User: What surface does this nanobody cover on its target, an OmpA family protein from Varunaivibrio sulfuroxidans?

Target: MQVLFPPEQTKIPDDALNALGTLAQRMKGNDALRLQLLAYAGGADLNASKARRLSLSRALSVRSHLIQSGVRSTRIDVRALGDKSSKGDPNRVDITIVER

Starting nanobody: EVQLVESGGGVVQPGGSLRLSCAASGSTFSLYGLAWYRQAPGKQRELVALIDTGGGTNSADSVKGRFTISRVNAKDTVYLQMNSLRPEDTALYYCYMFRITRGGFTDYWGQGTLVTVSS

Model: Mostly one helix, running from target Arg53 to Gln68, plus a neighboring strand at Val78. Binder Phe98 covers the helix's Leu56 and Leu60, while binder Asp52 and Asp107 form salt bridges with target Arg53 and Arg63. Numbering is sequential along each chain, without an antibody scheme. All structures and binding effects here, however believable, are computed rather than measured.

User: Each round is compared with the incumbent, the best design so far. What do the binder swaps L31I and R102G do?

Model: The predicted effect is neutral, so the starting design stays. Position 31 in CDR1 and position 102 in CDR3 make no lasting contact with the target before or after, which probably explains the tolerance.

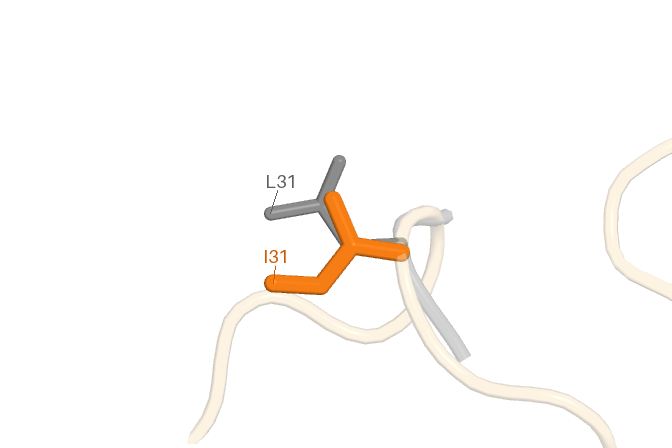
L31I, with no target residue near enough to draw; close-ups show old side chains in gray, new ones in orange and target residues in blue. Only one of the repeated predictions is pictured each time, with dashes for its possible hydrogen bonds; the text goes by what most predictions agree on, which may be fewer bonds.

User: What about L50M with F98W?

Model: The calculation disfavors this pair. In CDR2, Met50 leaves target Leu56 for Arg53. In CDR3, Trp98 still covers target Leu56 and Leu60, but binder contacts with target Leu54, Ser64 and His65 drop away. The longer and bulkier side chains may disturb the fit along the helix.

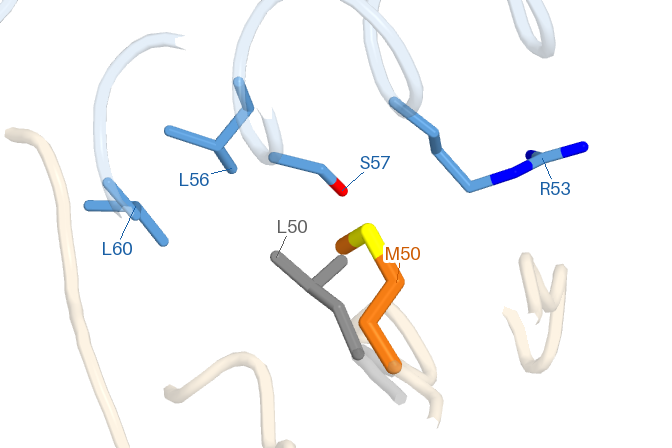
L50M beside target Arg53, Leu56, Ser57 and Leu60.

User: And G56F with F98W?

Model: These are expected to hurt badly, and no reliable binding arrangement emerges. Binder Gly56, in CDR2, only grazes target Arg53, and a ring there may crowd the helix or strain the loop. Both pairs containing Trp98 fare poorly, though it is never tested alone.

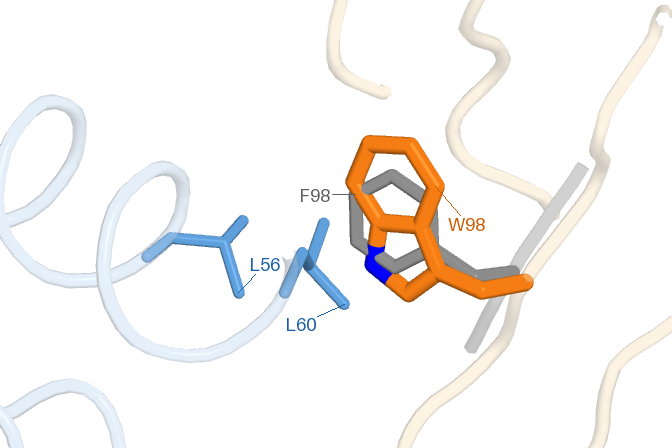
F98W with target Leu56 and Leu60.

User: How do L50E and F105Y fare?

Model: The predicted effect is strongly negative, with the complex too uncertain to read. In the incumbent, Leu50 touches target Leu56, and CDR3's Phe105 lies against target Leu60, Arg63 and Val78. A carboxylate and a hydroxyl may be costly to bury on these largely greasy patches.

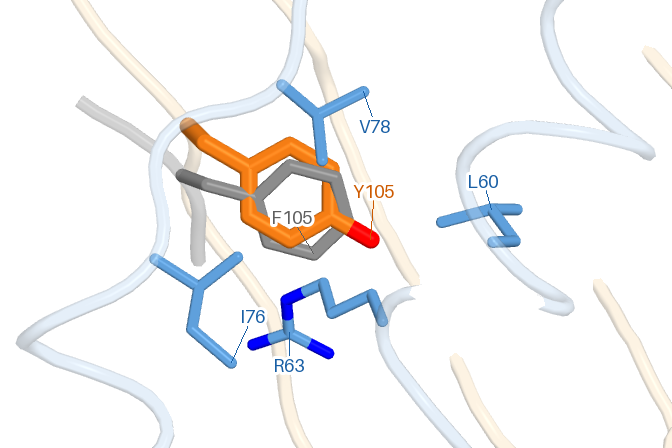
F105Y among target Leu60, Arg63, Ile76 and Val78.

User: What happens with N58R and F105M?

Model: They are heavily disfavored by the calculation, which cannot place the binder dependably. Asn58, in CDR2, normally touches target Leu54 and hydrogen-bonds to Ser57. Arginine would bring positive charge near target Arg53, a plausible penalty, although the flexible Met105 could also contribute.

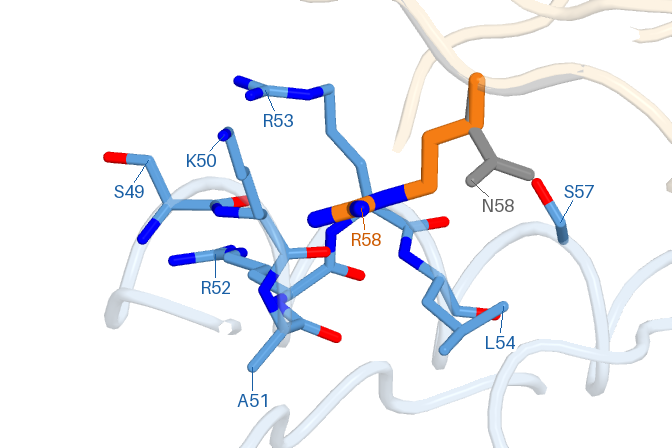
N58R, overlaid on the earlier design's pose, with target Ser49 through Leu54 and Ser57.

User: And L50Q with F105Y?

Model: Again the predicted effect is large and negative, without a trustworthy complex. Glutamine is uncharged, so the charge on binder Glu50 is unlikely to explain the earlier result alone. Polarity beside target Leu56, the shared Tyr105, or both could be responsible.

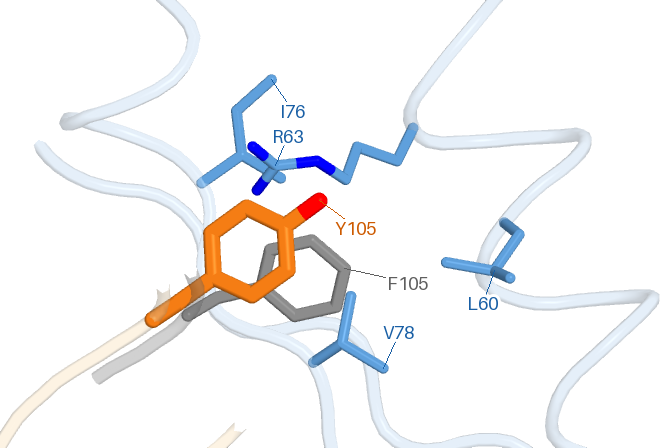
F105Y, overlaid on the earlier design's pose, with target Leu60, Arg63, Ile76 and Val78.

User: What do G56A and I100L do?

Model: They are expected to hurt considerably. Binder Ala56 now rests against target Arg53, while CDR3's Leu100 brushes Val78 but no longer Leu56. Binder Asn58 loses target Leu54, and Phe105 loses Val78, despite a new salt bridge from binder Lys64 to target Glu8. Both replacements of Gly56 occur in poor variants, hinting that the loop needs glycine's flexibility.

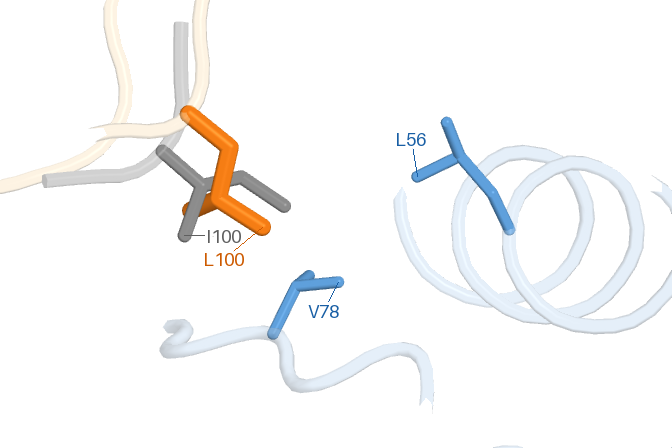
I100L near target Leu56 and Val78.

User: How about D52Y with Y96S?

Model: The calculation sees little difference, and the incumbent stays. In CDR2, Tyr52 gives up the salt bridge to target Arg53 but spreads across Arg52, Arg53 and Leu56. Ser96, at the base of CDR3, loses tyrosine's contact with target Leu60. Gains and losses may cancel, so the salt bridge looks replaceable.

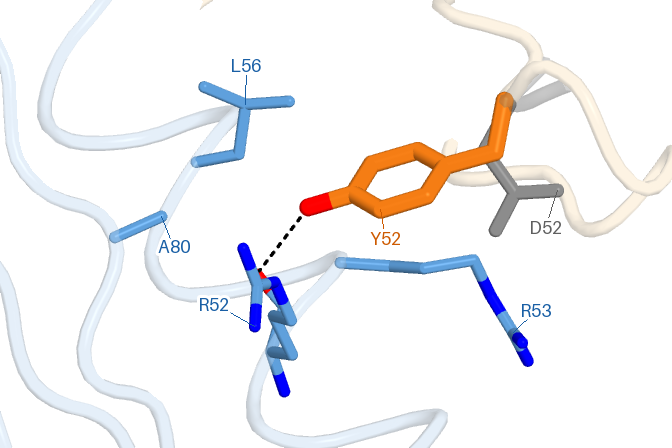
D52Y with target Arg52, Arg53, Leu56 and Ala80.

User: What of T57R and F98S?

Model: The predicted effect is sharply negative, and the binder's placement becomes uncertain. Serine cannot replace Phe98's cover over target Leu56 and Leu60. Binder Thr57, in CDR2, hydrogen-bonds through its backbone to target Arg53, and an arginine there could repel that partner. Either might account for the loss.

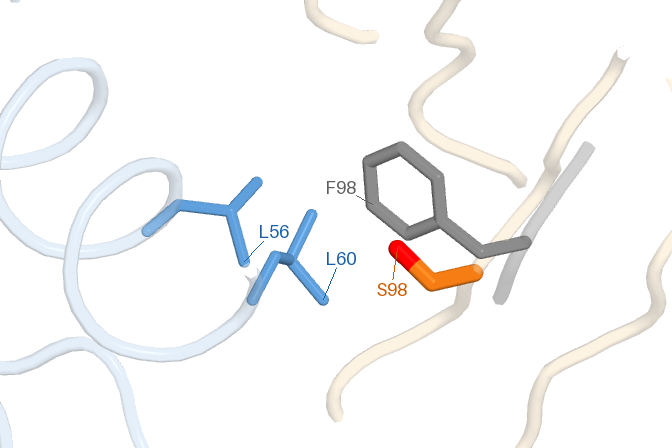
F98S beside target Leu56 and Leu60.

User: And L31I with F105I?

Model: This pair is favored by the calculation and becomes the incumbent. Ile31 remains away from the target. Ile105 keeps target Arg63 but lets go of Leu60 and Val78, while binder Ile100 settles against Val78. Since L31I was also in the neutral first round, the compact, branched Ile105 is the likelier cause. The contacts do not really explain the gain, as Ile100 reached Val78 in that round too.

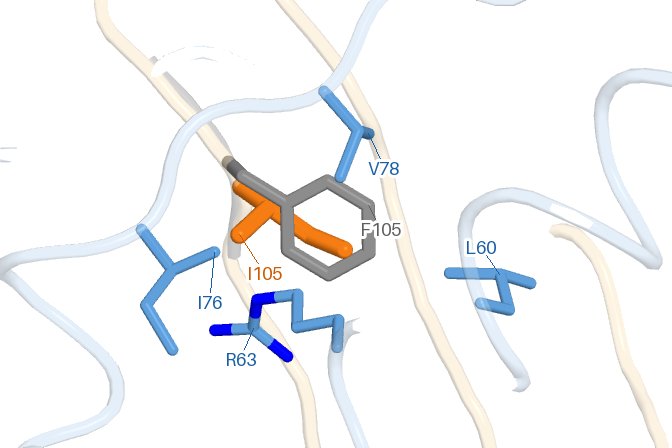
F105I among target Leu60, Arg63, Ile76 and Val78.

User: With those swaps carried forward, what do T53D and N58F do?

Model: They are expected to hurt. Binder position 53, in CDR2, stays clear of the target. Phe58 touches target Thr10, Leu54 and Ser57, but lacks asparagine's hydrogen bond to Ser57 and the contact with Arg53 seen in the incumbent. Framework Arg45 also loses its backbone hydrogen bond to target Gln68. The ring may be a poor trade for a small polar anchor.

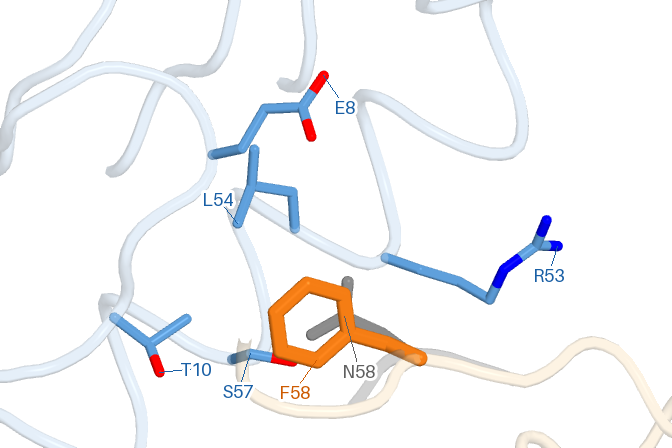
N58F with target Glu8, Thr10, Arg53, Leu54 and Ser57.

User: And N58F with I105F?

Model: The calculation strongly disfavors them. The hydrogen bonds to target Ser57 and Gln68 disappear again, while the restored Phe105 regains target Leu60 alongside Arg63. The drop is larger than in the previous round, consistent with isoleucine suiting position 105 better, even though the ring touches more.

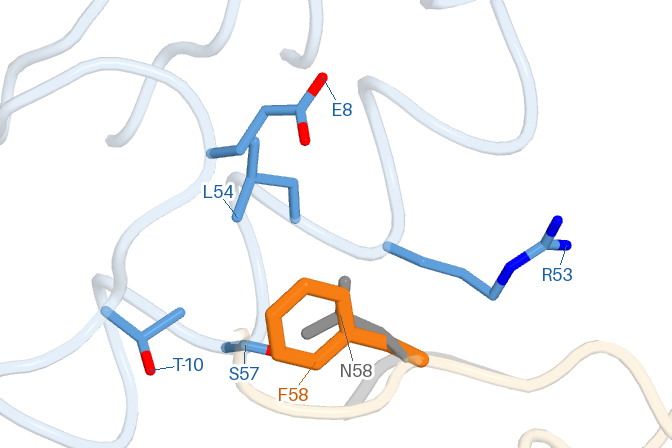
N58F beside target Glu8, Thr10, Arg53, Leu54 and Ser57.

User: What about I100L with I105F?

Model: Here the predicted effect is negative. Leu100 keeps target Val78 and Phe105 adds Leu60, while binder Arg45 loses its side contact with target Gln68. These small changes explain little, though this part of CDR3 may prefer isoleucine's shape, branched close to the backbone.

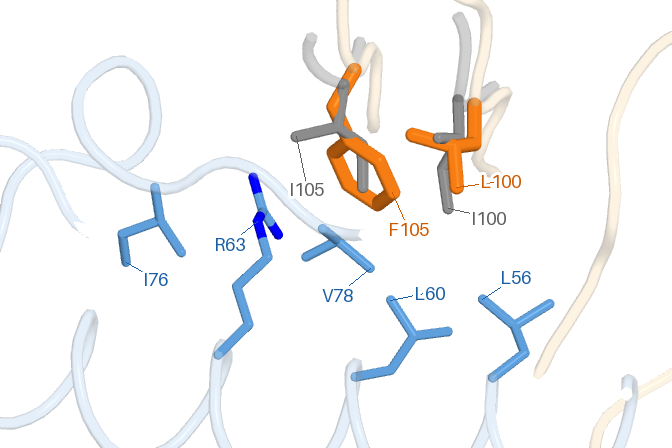
I105F and I100L with target Leu56, Leu60, Arg63, Ile76 and Val78.

User: How do T28D and I100S fare?

Model: They are expected to hurt a great deal. Position 28, in CDR1, is off the interface either way. Ser100 loses target Val78, although binder Ile105 now reaches it. Losing hydrophobic cover at position 100 is the more direct explanation, but an indirect effect of Asp28 remains possible.

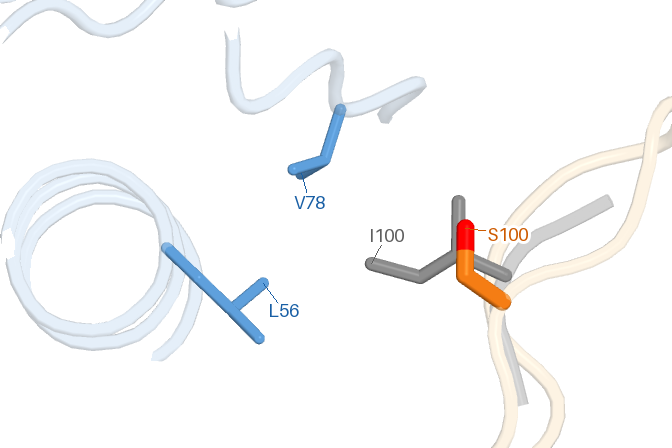
I100S near target Leu56 and Val78.

User: And L50Y with N58G?

Model: The calculation weighs heavily against them and finds no convincing complex. Binder Tyr50 may be too large for leucine's place against target Leu56. Glycine removes the side chain with which binder Asn58 holds target Arg53, Leu54 and Ser57. Their effects cannot be separated.

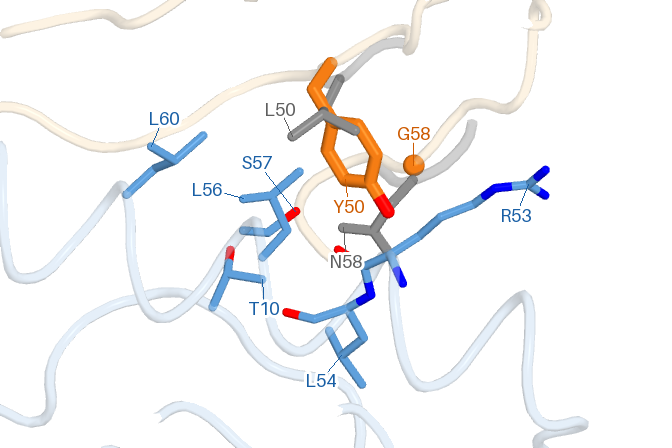
L50Y and N58G with target Thr10, Arg53, Leu54, Leu56, Ser57 and Leu60.

User: What do N58F and G104S do?

Model: The pair is disfavored by the calculation. Phe58 once more forfeits the hydrogen bond to target Ser57. In CDR3, Ser104 only skims target Asp77, as glycine did. Binder Gly103 gains a backbone-to-backbone hydrogen bond with target Val78, and Ile105 touches Val78 too, but this apparently does not compensate.

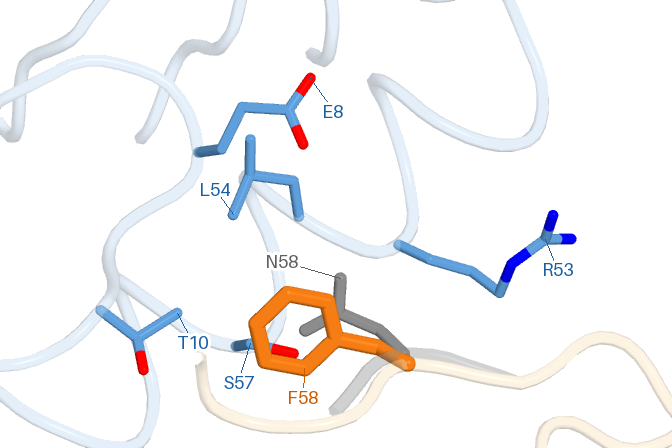
N58F among target Glu8, Thr10, Arg53, Leu54 and Ser57.

User: How about L50I with G104R?

Model: The predicted effect is positive, making this the new incumbent. Ile50 keeps target Leu56 and adds Arg53. Arg104 forms a salt bridge with target Asp77 and leans against Arg34, despite their like charges. Binder Gly103 and Ile105 engage Val78 as in the previous round. The salt bridge and a snugger hydrophobic fit could both contribute.

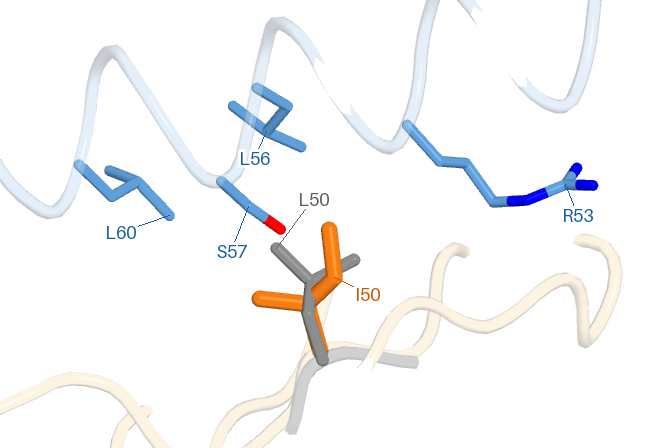
L50I with target Arg53, Leu56, Ser57 and Leu60.

User: From there, what do I50L and D52E do?

Model: The predicted effect is about nil, so neither swap is kept. Leu50 touches target Leu56 and Ser57 instead of Arg53 and Leu56. The longer Glu52 moves its salt bridge to target Arg52 while still touching Arg53. Restoring leucine without an evident cost hints that Arg104 drove the previous gain, unless Glu52 masks a loss.

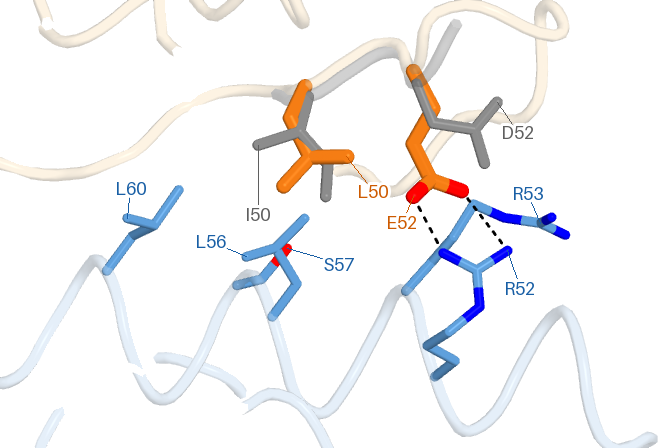
I50L and D52E with target Arg52, Arg53, Leu56, Ser57 and Leu60.

User: Which design comes out best overall?

Model: The one carrying L31I, L50I, G104R and F105I. The calculation favors it by a wide margin over the start and models its interface confidently.

Final nanobody: EVQLVESGGGVVQPGGSLRLSCAASGSTFSIYGLAWYRQAPGKQRELVAIIDTGGGTNSADSVKGRFTISRVNAKDTVYLQMNSLRPEDTALYYCYMFRITRGRITDYWGQGTLVTVSS

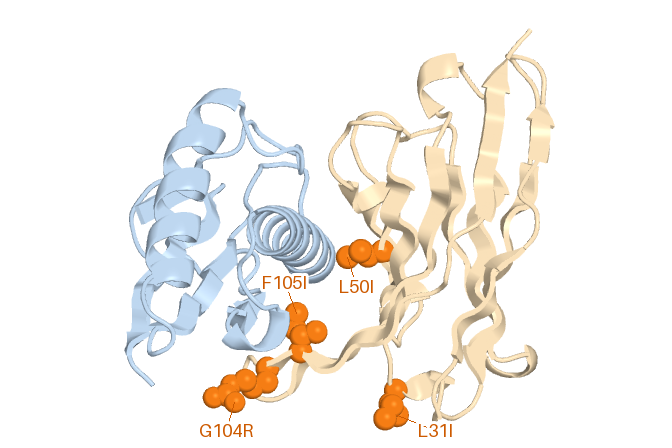
The final complex, with the target pale blue, the binder pale orange and side chains that differ from the start as orange spheres.

User: So what does this target want from a binder?

Model: The predictions favor well-fitted hydrophobic side chains at the center: leucine or isoleucine at binder position 50 against target Leu56, Phe98 over Leu56 and Leu60, Ile100 against Val78, and Ile105 against Arg63 and Val78.

Around that center, they favor matched polar partners: binder Asn58 for target Ser57, Arg104 for Asp77, and Asp107 for Arg63. Binder position 52, facing target Arg52 and Arg53, appears to accept an acid or tyrosine. Framework Gln44 and Arg45 hold the helix's far end at His65 and Gln68 in the model, though neither they nor Asp107 are varied.

The predictions argue against polar side chains at binder positions 50, 98 and 100, larger rings at 50 and 98, arginine at 57 or 58, and replacing Gly56 or Asn58. Because the swaps come in pairs, each preference is an inference, and extra contacts alone do not reliably improve predicted binding.